User: The target is the transcriptional coactivator p15 (PC4) C-terminal domain-containing protein from Betaproteobacteria.
Target sequence: MPNREESRETTANNSAPLAVRKSETAEVRVSRSTWKGREVVDIRIWYQPALGADFVPSRKGLTIDAGKAPELIAMLSEVC
Starting binder, a minibinder and the first parent sequence: SARERFNAALAALSENIIDLYGEPEDLSEENRRFVDRLIERVRRRYGDLSPEYRRFVYRLLGAFIIIFGPRALEALRRRAARLQ

In silico complex, binder last:
């Protein structure tokens, strides 16, 4: 039985109305972690390599210092 | 000024991106043209970008399209317009 903490790997972006692409075997995840003593945000496609397998991260994504997430949102909004 | 804020945000992002996947070959021709139009809009509004920053913005928009699809950029634009 999966643990709530281990199952909490997918998060929709709460600061903007972003479409979360999903198929039976692929989803977008937003996660927060620590990298070399810095808080980072990772936005990435995760997929199942086989039926019934756990999701694994793909190369298609980005990782940014968490303190710069507001700048990312602001810049994407300005460019669009 | 808005130009100064945009340039500061761009510099901050370029220095604090740890991993970024957004290669042009992964975009359709239609989506590459869409990104080109957005970059031209940036140039008109904020002035010329250095070649390095132009490539960075291209990769960032490309990554966003690859991850979320091109309709997500349109949705973000509509949300940004409501907040103005």
């Amino acid at each position: 039985m999966p643990n709530r903490e281990e199952s909490r790997e997918t998060t929709a972006n709460n600061s903007a109305p972003l479409a979360v692409r999903k198929s039976e075997t692929a989803e977008v995840r937003v996660s927060r972690s620590t990298w070399k003593g810095r808080e980072v945000v990772d936005i990435r496609i995760w997929y199942q390599p086989a039926l019934g397998a756990d999701f694994v991260p793909s190369r298609k994504g980005l990782t940014i210092d968490a303190g710069k997430a507001p700048e990312l949102i602001a810049m994407l909004s300005e460019v669009c | 000024s808005a130009r100064e804020r945009f340039n500061a945000a761009l510099a901050a992002l370029s220095e604090n991106i740890i991993d970024l996947y957004g290669e042009p070959e992964d975009l359709s021709e239609e989506n590459r043209r869409f990104v080109d139009r957005l970059i031209e809009r940036v140039r008109r509004r904020y002035g010329d970008l250095s070649p390095e920053y132009r490539r960075f913005v291209y990769r960032l928009l490309g990554a966003f399209i690859i991850i979320f699809g091109p309709r997500a950029l349109e949705a973000l634009r509509r949300r940004a317009a409501r907040l103005q």
Nothing here is measured: the structures are computed, and the effect of each sequence change is inferred from how a structure prediction model scores the interface. Start with D19I, in the binder's first strand. Does it confer improved recognition of the target?

Model: No, recognition is predicted to worsen. In the parent sequence, the binder's Asp19 forms a salt bridge with the target's Arg44, and its backbone hydrogen-bonds with the backbone of Thr63. Ile19 keeps only faint contact with Arg44, Gly61, Leu62 and Thr63, and the neighboring Ile18 loses its contact with Val40. A likely reason is that isoleucine has no charged or polar group to offer Arg44. The parent sequence stays as it was.

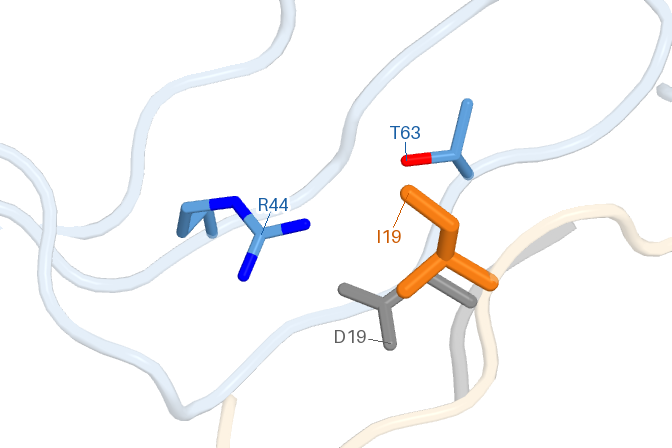
D19I close-up, with the old side chain in gray, the new one in orange and the target's Arg44 and Thr63 in blue. In every panel, a dashed line is a polar contact in that particular model; some don't hold up in repeat predictions, and the text doesn't count them.

User: Now R79L, in the binder's fourth helix. How does this mutant bind compared with the parent sequence?

Model: It is predicted to bind much more weakly. The contacts don't say why: Arg79 has no lasting contact with the target in the starting model, and the prediction gives no reliable placement for Leu79. The parent sequence is unchanged.

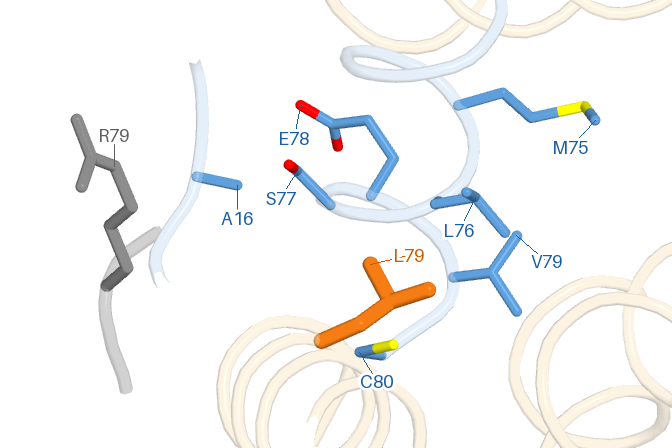
R79L laid onto the earlier design's pose, with target residues Ala16, Met75, Leu76, Ser77, Glu78, Val79 and Cys80.

User: Next is F68V, in the third helix. Does it compromise recognition of the target?

Model: Yes, recognition is predicted to be compromised. Phe68 sits against Val28 and Ile43, two hydrophobic residues in the target's strands. Val68 still meets Val28 but no longer Ile43, probably because its side chain is smaller. Nearby, the binder's Phe64 picks up Ile43 and Leu62, while Ile66 loses Lys60 and Ile67 loses Ile43. Those gains don't make up the difference in the prediction, so Phe68 stays.

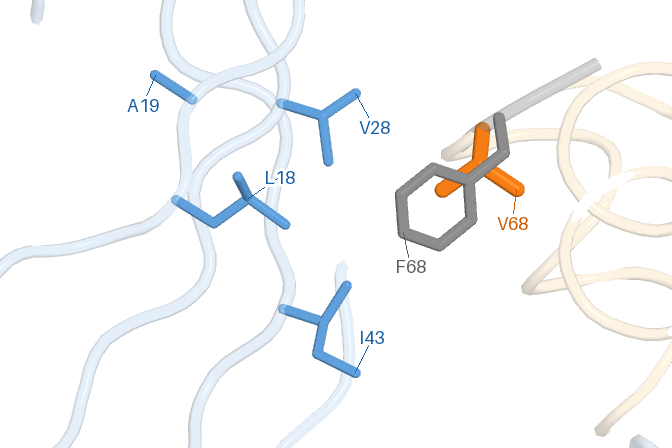
F68V close-up, with target residues Leu18, Ala19, Val28 and Ile43.

User: Take three replacements together: D19Y/I67Y/R71G. True or false: this mutant would cost the binder some of its binding to the target.

Model: False; it is predicted to gain binding, and by a large margin. Tyr19 gives up the salt bridge but lies against Arg44 and Gly61, hydrogen-bonds through its side chain to the backbone of Arg59, and keeps the backbone pairing with Thr63. Ile67 had touched Val28, Ile43 and Gly61; at Tyr67 the listed contact is a hydrogen bond from the binder's own backbone to Lys22. Arg71, in a loop, had no lasting contact, and Gly71 only grazes Val20.

The whole pose shifts too, and Phe64 now reaches Ile43 and Leu72. With three replacements made at once, none can be given the credit. All three are carried into the new parent sequence.

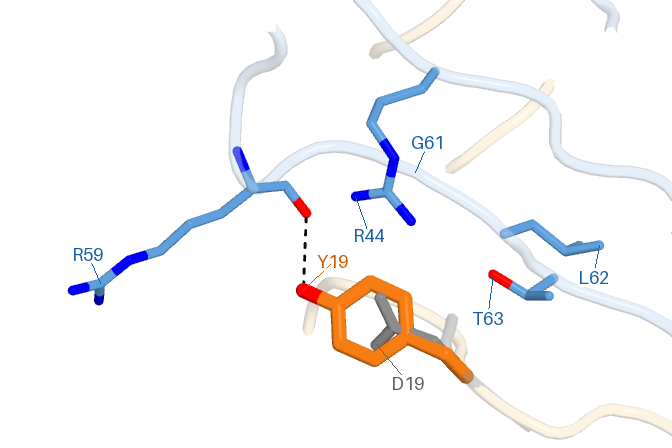
D19Y close-up, with target residues Arg44, Arg59, Gly61, Leu62 and Thr63.

User: From that new parent sequence, try Y19A. What is the expected binding outcome?

Model: Probably much diminished binding. This replacement isolates the tyrosine side chain, which lies against Arg44 and Gly61 and hydrogen-bonds to the backbone of Arg59. Alanine is too small to do either job, which likely explains the drop, and the model has no dependable position for it. Tyr19 therefore appears to matter in this parent sequence, whatever the other two replacements contribute. It is kept.

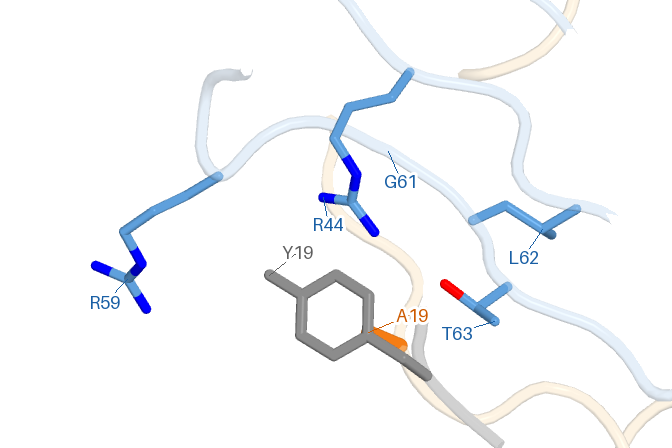
Y19A close-up, with target residues Arg44, Arg59, Gly61, Leu62 and Thr63.

User: What about keeping an aromatic there, with Y19W/F68Y/L73W? Report the expected binding outcome relative to the parent sequence.

Model: Likely impaired, and severely. In the parent sequence, Phe68 now covers Val28, Ile43, Gly61 and Leu62, and Leu73, in helix 4, meets Ile73 and Leu76 of the target. None of the three new side chains is placed with confidence. All three positions touch the target, so the loss can't be pinned on any one of them. The mutant is dropped.

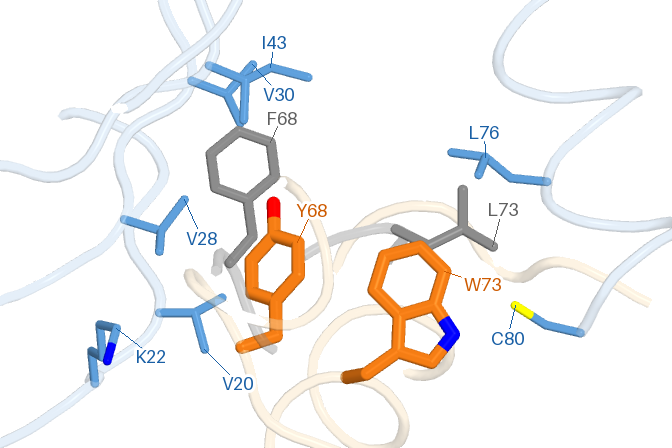
F68Y and L73W close-up, with target residues Val20, Lys22, Val28, Val30, Ile43, Leu76 and Cys80.

User: Does A12M/L60N/L76V confer improved recognition?

Model: No, recognition is predicted to worsen greatly. Ala12, in helix 1, has no lasting contact with the target. Leu60 touches the target's Leu72 and Met75, and the binder's Leu76 touches Ile43, Leu72 and Ile73. One plausible contributor is L60N, which sets a polar side chain against a greasy patch, but the replacements were not separated and none of them is placed reliably. The parent sequence remains.

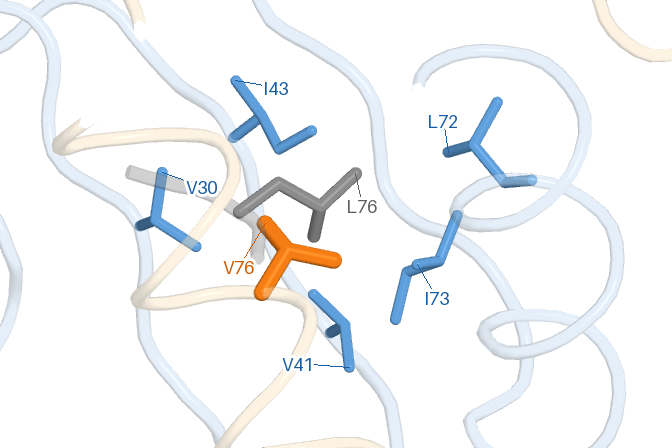
L76V close-up, with target residues Val30, Val41, Ile43, Leu72 and Ile73.

User: Back to position 79, now with R79Y. How does this mutant bind compared with the parent sequence?

Model: It is predicted to bind more tightly. Since the pose shifted, Arg79 has been engaged: it hydrogen-bonds to the backbone of Asn14 and Ala16 and lies against Ser15 and Val30. Tyr79 hydrogen-bonds to the backbone of Ser15 and Arg32, and spreads over Ser15, Leu18, Val30, Ser31 and Arg32. The binder's Arg82 also gains a hydrogen bond to the backbone of Ala16.

Tyrosine probably suits this spot because it joins a broad aromatic ring to a polar hydroxyl, and the surface here mixes hydrophobic and polar groups. R79Y joins the parent sequence.

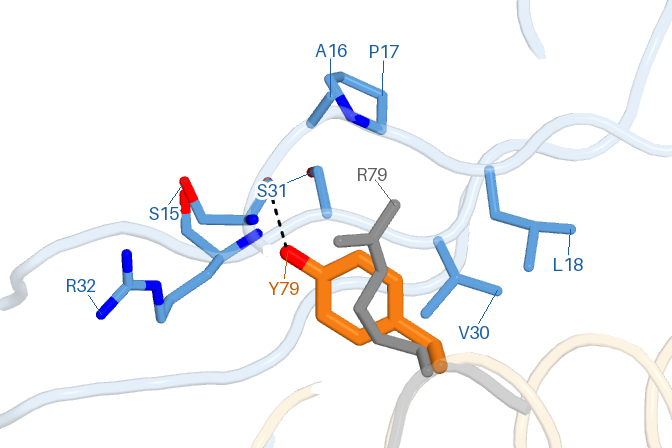
R79Y close-up, with target residues Ser15, Ala16, Pro17, Leu18, Val30, Ser31 and Arg32.

User: Next, Y21R, in the loop just after the first strand. Does it compromise recognition?

Model: Yes, recognition is predicted to be badly compromised. Tyr21 rests on the target's Arg59 and Lys60, and its backbone pairs with that of Gly61. Arg21 keeps all of these contacts, but it has lost the aromatic ring, which can sit well against positively charged side chains, and it brings a like charge close to Arg59. Either could plausibly hurt. Tyr21 stays.

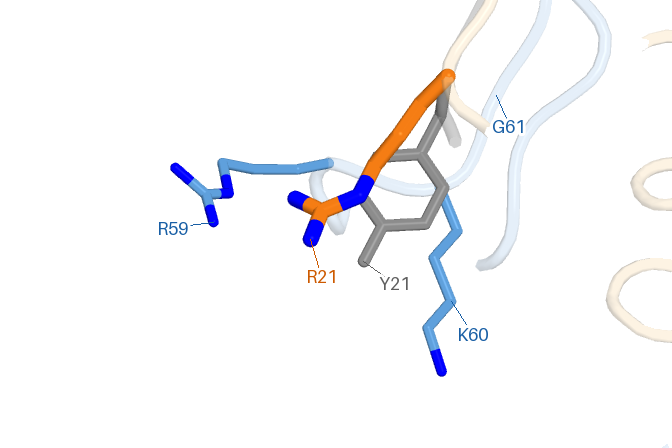
Y21R close-up, with target residues Arg59, Lys60 and Gly61.

User: One residue earlier is L20Q. True or false: it would cost the binder some of its binding.

Model: True, a large loss of binding is predicted. Leu20, in strand 1, has a single listed contact, with the target's Leu62. Glutamine is polar where leucine meets leucine, a likely reason for the drop, and the model can't place it confidently. The parent sequence is unchanged.

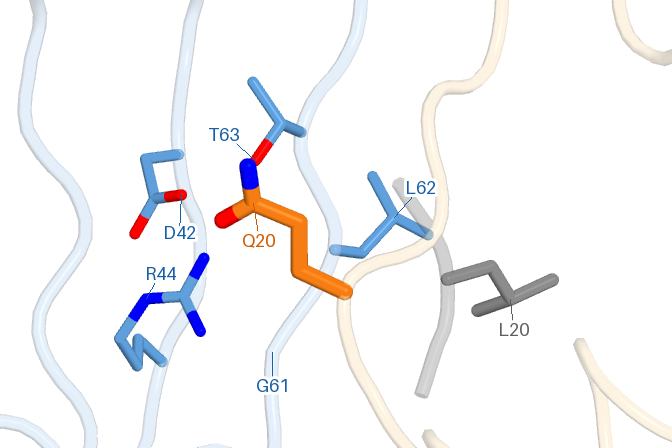
L20Q laid onto the earlier design's pose, with target residues Asp42, Arg44, Gly61, Leu62 and Thr63.

User: What is the expected binding outcome of I17W, just before that strand?

Model: Probably much diminished binding. Ile17 touches Ile64 of the target; Trp17 touches both Ile64 and Leu62, and Phe64 and Tyr46 of the binder gain contacts as well. Against that, the binder's Asn16 loses its backbone pairing with Asp65, and Tyr79 loses its hydrogen bond to Ser15. Perhaps tryptophan is simply too bulky here and disturbs its surroundings. Ile17 is retained.

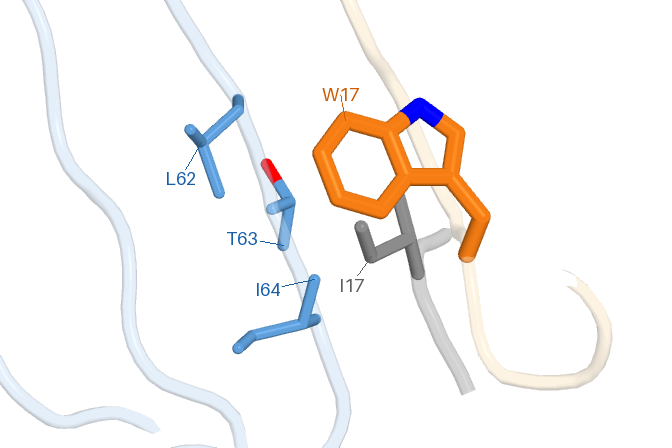
I17W close-up, with target residues Leu62, Thr63 and Ile64.

User: Now L20M/L60Y/R82H. Report the expected binding outcome relative to the parent sequence.

Model: Likely impaired, again by a large margin. In the parent sequence, Leu20 meets Leu62, Leu60 meets Leu72 and Met75, and Arg82 hydrogen-bonds to the backbone of Asn14 and Ala16. None of the new side chains gets a trustworthy placement, so the contacts can't show which replacement does the harm. None is kept.

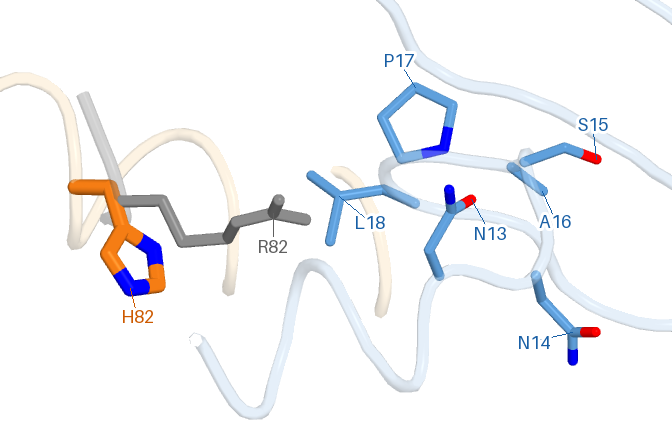
R82H close-up, with target residues Asn13, Asn14, Ser15, Ala16, Pro17 and Leu18.

User: Return to position 21 with an uncharged side chain, Y21L. Does it confer improved recognition?

Model: No, recognition is predicted to worsen greatly. Leu21 keeps the backbone pairing with Gly61 and still touches Lys60, but it loses Arg59. The binder's Asn16 also loses its contact with Asp65, while Tyr67 gains one with Lys60. As Leu21 brings no like charge, repulsion can't be the whole story at this position; the missing aromatic ring fits both results. Tyr21 stays.

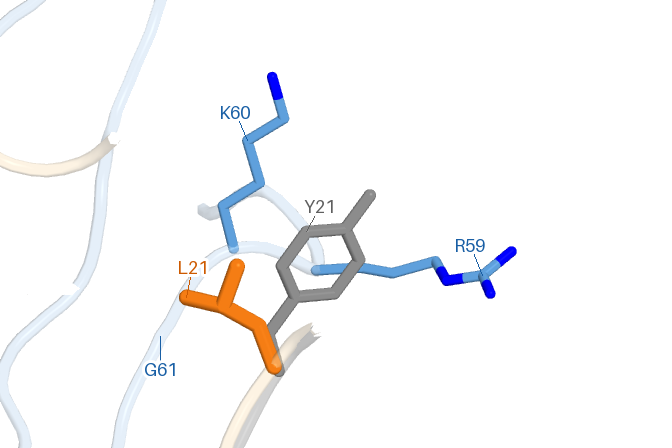
Y21L close-up, with target residues Arg59, Lys60 and Gly61.

User: How does the mutant I18Y/L20G/Y79I bind compared with the parent sequence?

Model: It is predicted to bind far more weakly. Tyr18 keeps Trp35, Thr63 and the backbone pairing but loses Val40. Gly20 has no side chain to meet Leu62, though its backbone pairs with Gly61. Ile79 touches Leu18, Val30 and Val41, without the hydrogen bonds Tyr79 makes to the backbone of Ser15 and Arg32. Tyr19, though not replaced, loses Arg44, Gly61 and its hydrogen bond to Arg59. Any of these could contribute, and the trial doesn't separate them. The parent sequence stands.

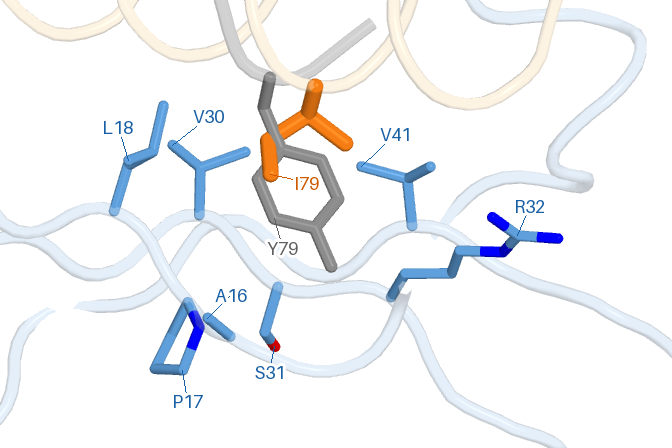
Y79I close-up, with target residues Ala16, Pro17, Leu18, Val30, Ser31, Arg32 and Val41.

User: Arg59 and Lys60 are both positive, so consider Y21E. Does it compromise recognition?

Model: Yes, recognition is predicted to be severely compromised, even though the charges are complementary. Glu21 keeps every contact listed for Tyr21, and Tyr67 even gains Lys60, so the contacts alone don't explain the result. What arginine, leucine and glutamate all lack is the aromatic ring, which is the simplest inference for all three. Tyr21 is kept.

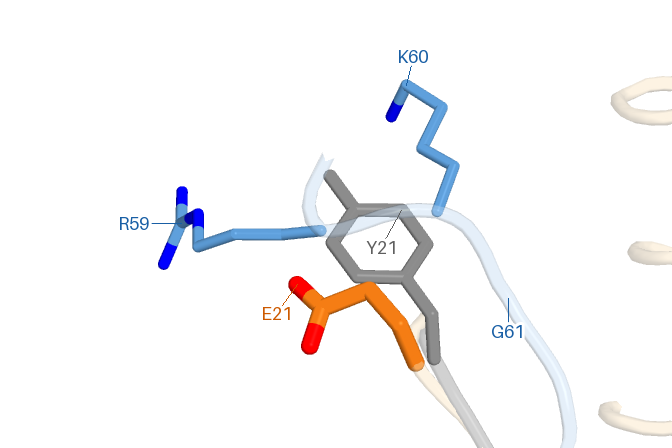
Y21E close-up, with target residues Arg59, Lys60 and Gly61.

User: True or false: N16Q/F64Y/F68W would cost the binder some of its binding.

Model: True, a large loss is predicted. Asn16 pairs through its backbone with Asp65 and also touches Lys68. Phe64 meets Ile43, Leu72 and Leu76, while Phe68 covers Ile43, Ile45, Gly61 and Leu62. The model settles on no position for any of the replacements. Tyr64 would bring a hydroxyl to a hydrophobic site, and Trp68 more bulk, but blame can't be assigned among the three. The parent sequence remains.

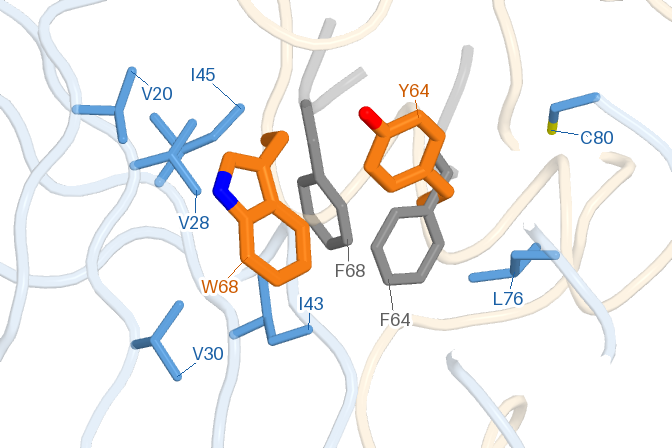
F64Y and F68W laid onto the earlier design's pose, with target residues Val20, Val28, Val30, Ile43, Ile45, Leu76 and Cys80.

User: What is the expected binding outcome of L13F, in helix 1?

Model: Probably much diminished binding. Leu13 sits on Glu71, Leu72 and Met75 of the target's helix. Phe13 keeps all three and adds Ile64, so direct contact isn't what is lost. Farther away, the binder's Arg77 loses Ile73, and Tyr79 loses Ser31 and its hydrogen bond to Ser15. The larger ring may be a poor fit that disturbs the rest of the interface. Leu13 stays.

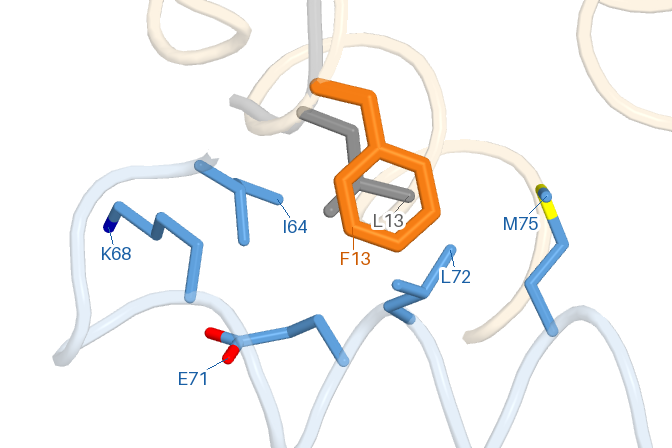
L13F close-up, with target residues Ile64, Lys68, Glu71, Leu72 and Met75.

User: Report the expected binding outcome of L20M/G71S/R82E relative to the parent sequence.

Model: Likely impaired, and strongly. Met20 still touches Leu62, and Ser71 gains contact with Val20 and a hydrogen bond to the backbone of the target's Arg21. Glu82, however, only brushes Ala16 and Leu18, losing Arg82's hydrogen bonds to the backbone of Asn14 and Ala16. Tyr19 loses Arg44, and Tyr79 loses Ser31 and its hydrogen bond to Ser15. R82E has the clearest local loss, but the replacements were made together, so that is only a suspicion. None is adopted.

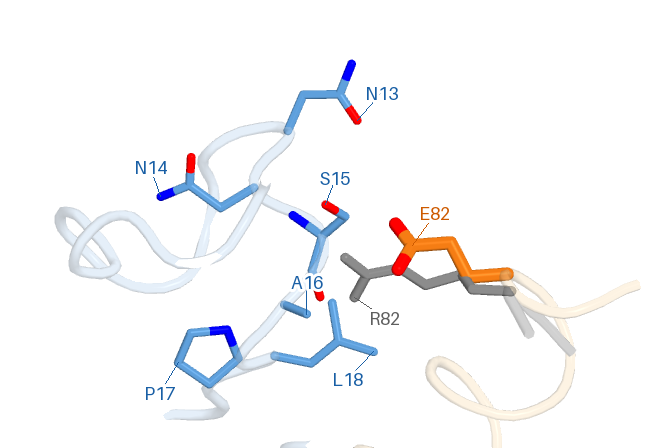
R82E close-up, with target residues Asn13, Asn14, Ser15, Ala16, Pro17 and Leu18.

User: And A9H/G71I/A75N: does it confer improved recognition?

Model: No, recognition is predicted to worsen greatly. His9 gains a hydrogen bond and contact with Glu71, and Ile71 sits more firmly on Val20. Asn75 also touches Val20, where Ala75 had only light contact with Leu18, Val20 and Val30. Yet Tyr19 loses Arg44, the binder's Leu73 loses Ile73, and Tyr79 loses its hydrogen bond to Ser15. A polar Asn75 beside hydrophobic residues may not help, but the three effects can't be separated. The parent sequence is kept.

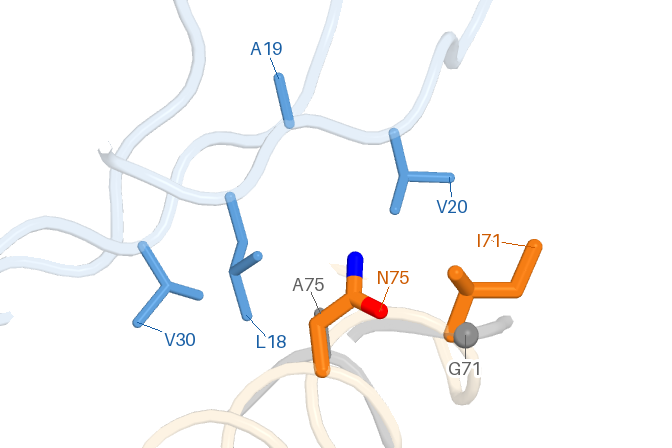
G71I and A75N close-up, with target residues Leu18, Ala19, Val20 and Val30.

User: Which sequence comes out best overall?

Model: The parent sequence that carries D19Y, I67Y, R71G and R79Y. It is predicted to bind far better than the starting binder, with a confidently modelled interface, though whether it really binds is unknown.
Best sequence: SARERFNAALAALSENIIYLYGEPEDLSEENRRFVDRLIERVRRRYGDLSPEYRRFVYRLLGAFIIYFGPGALEALRRYAARLQ

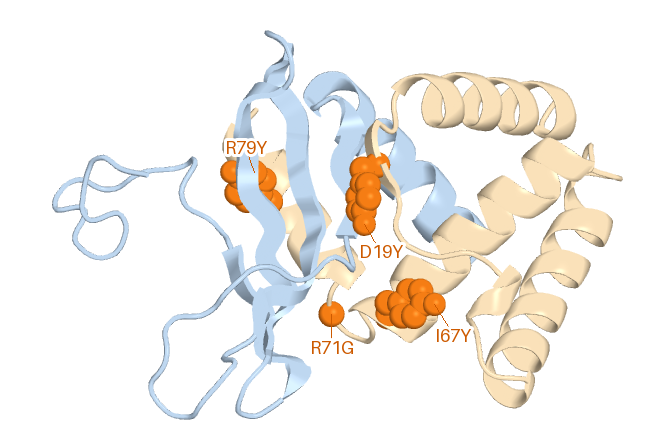
The whole final complex, with the target in pale blue, the binder in pale orange and the side chains that differ from the start as orange spheres.

User: So what does this target want from a binder?

Model: The predictions favor a first strand that pairs with the target's edge around Gly61 to Asp65, with carefully chosen side chains along it. Position 19 favors tyrosine, which can lie against Arg44 and hydrogen-bond to the backbone of Arg59; alanine does much worse. Position 21 also favors tyrosine, over Arg59 and Lys60: arginine, leucine and glutamate all fail badly there, so matching the charge is not enough. Position 20 favors a hydrophobic side chain against Leu62. Glutamine alone is costly; methionine and glycine appear only in failed combinations.

The target's helix, from Glu71 to Val79, and its neighbor Ile43 favor a hydrophobic binder face: Leu13, Leu60, Phe64, Phe68, Leu73 and Leu76. Size matters as well. Phenylalanine at 13 and tryptophan at 17 are both predicted to hurt despite added contacts, and valine at 68 loses ground in the starting sequence. Changes at 60, 64, 73 and 76 were only made in groups, so those preferences are less certain.

At the far end, position 79 favors tyrosine, which combines an aromatic surface with hydrogen bonds to the backbone of Ser15 and Arg32. Arg82 looks worth keeping for its hydrogen bonds to the backbone of Asn14 and Ala16, though histidine and glutamate there were tested only alongside other replacements. The shares owed to Tyr67 and Gly71 remain unresolved.

What to avoid, then, is polar side chains at hydrophobic contacts, extra bulk where the fit is already close, and the loss of the tyrosines at 19 and 21. Nor should added contacts be taken as proof of a gain: several mutants gain some and are still predicted to bind much more weakly.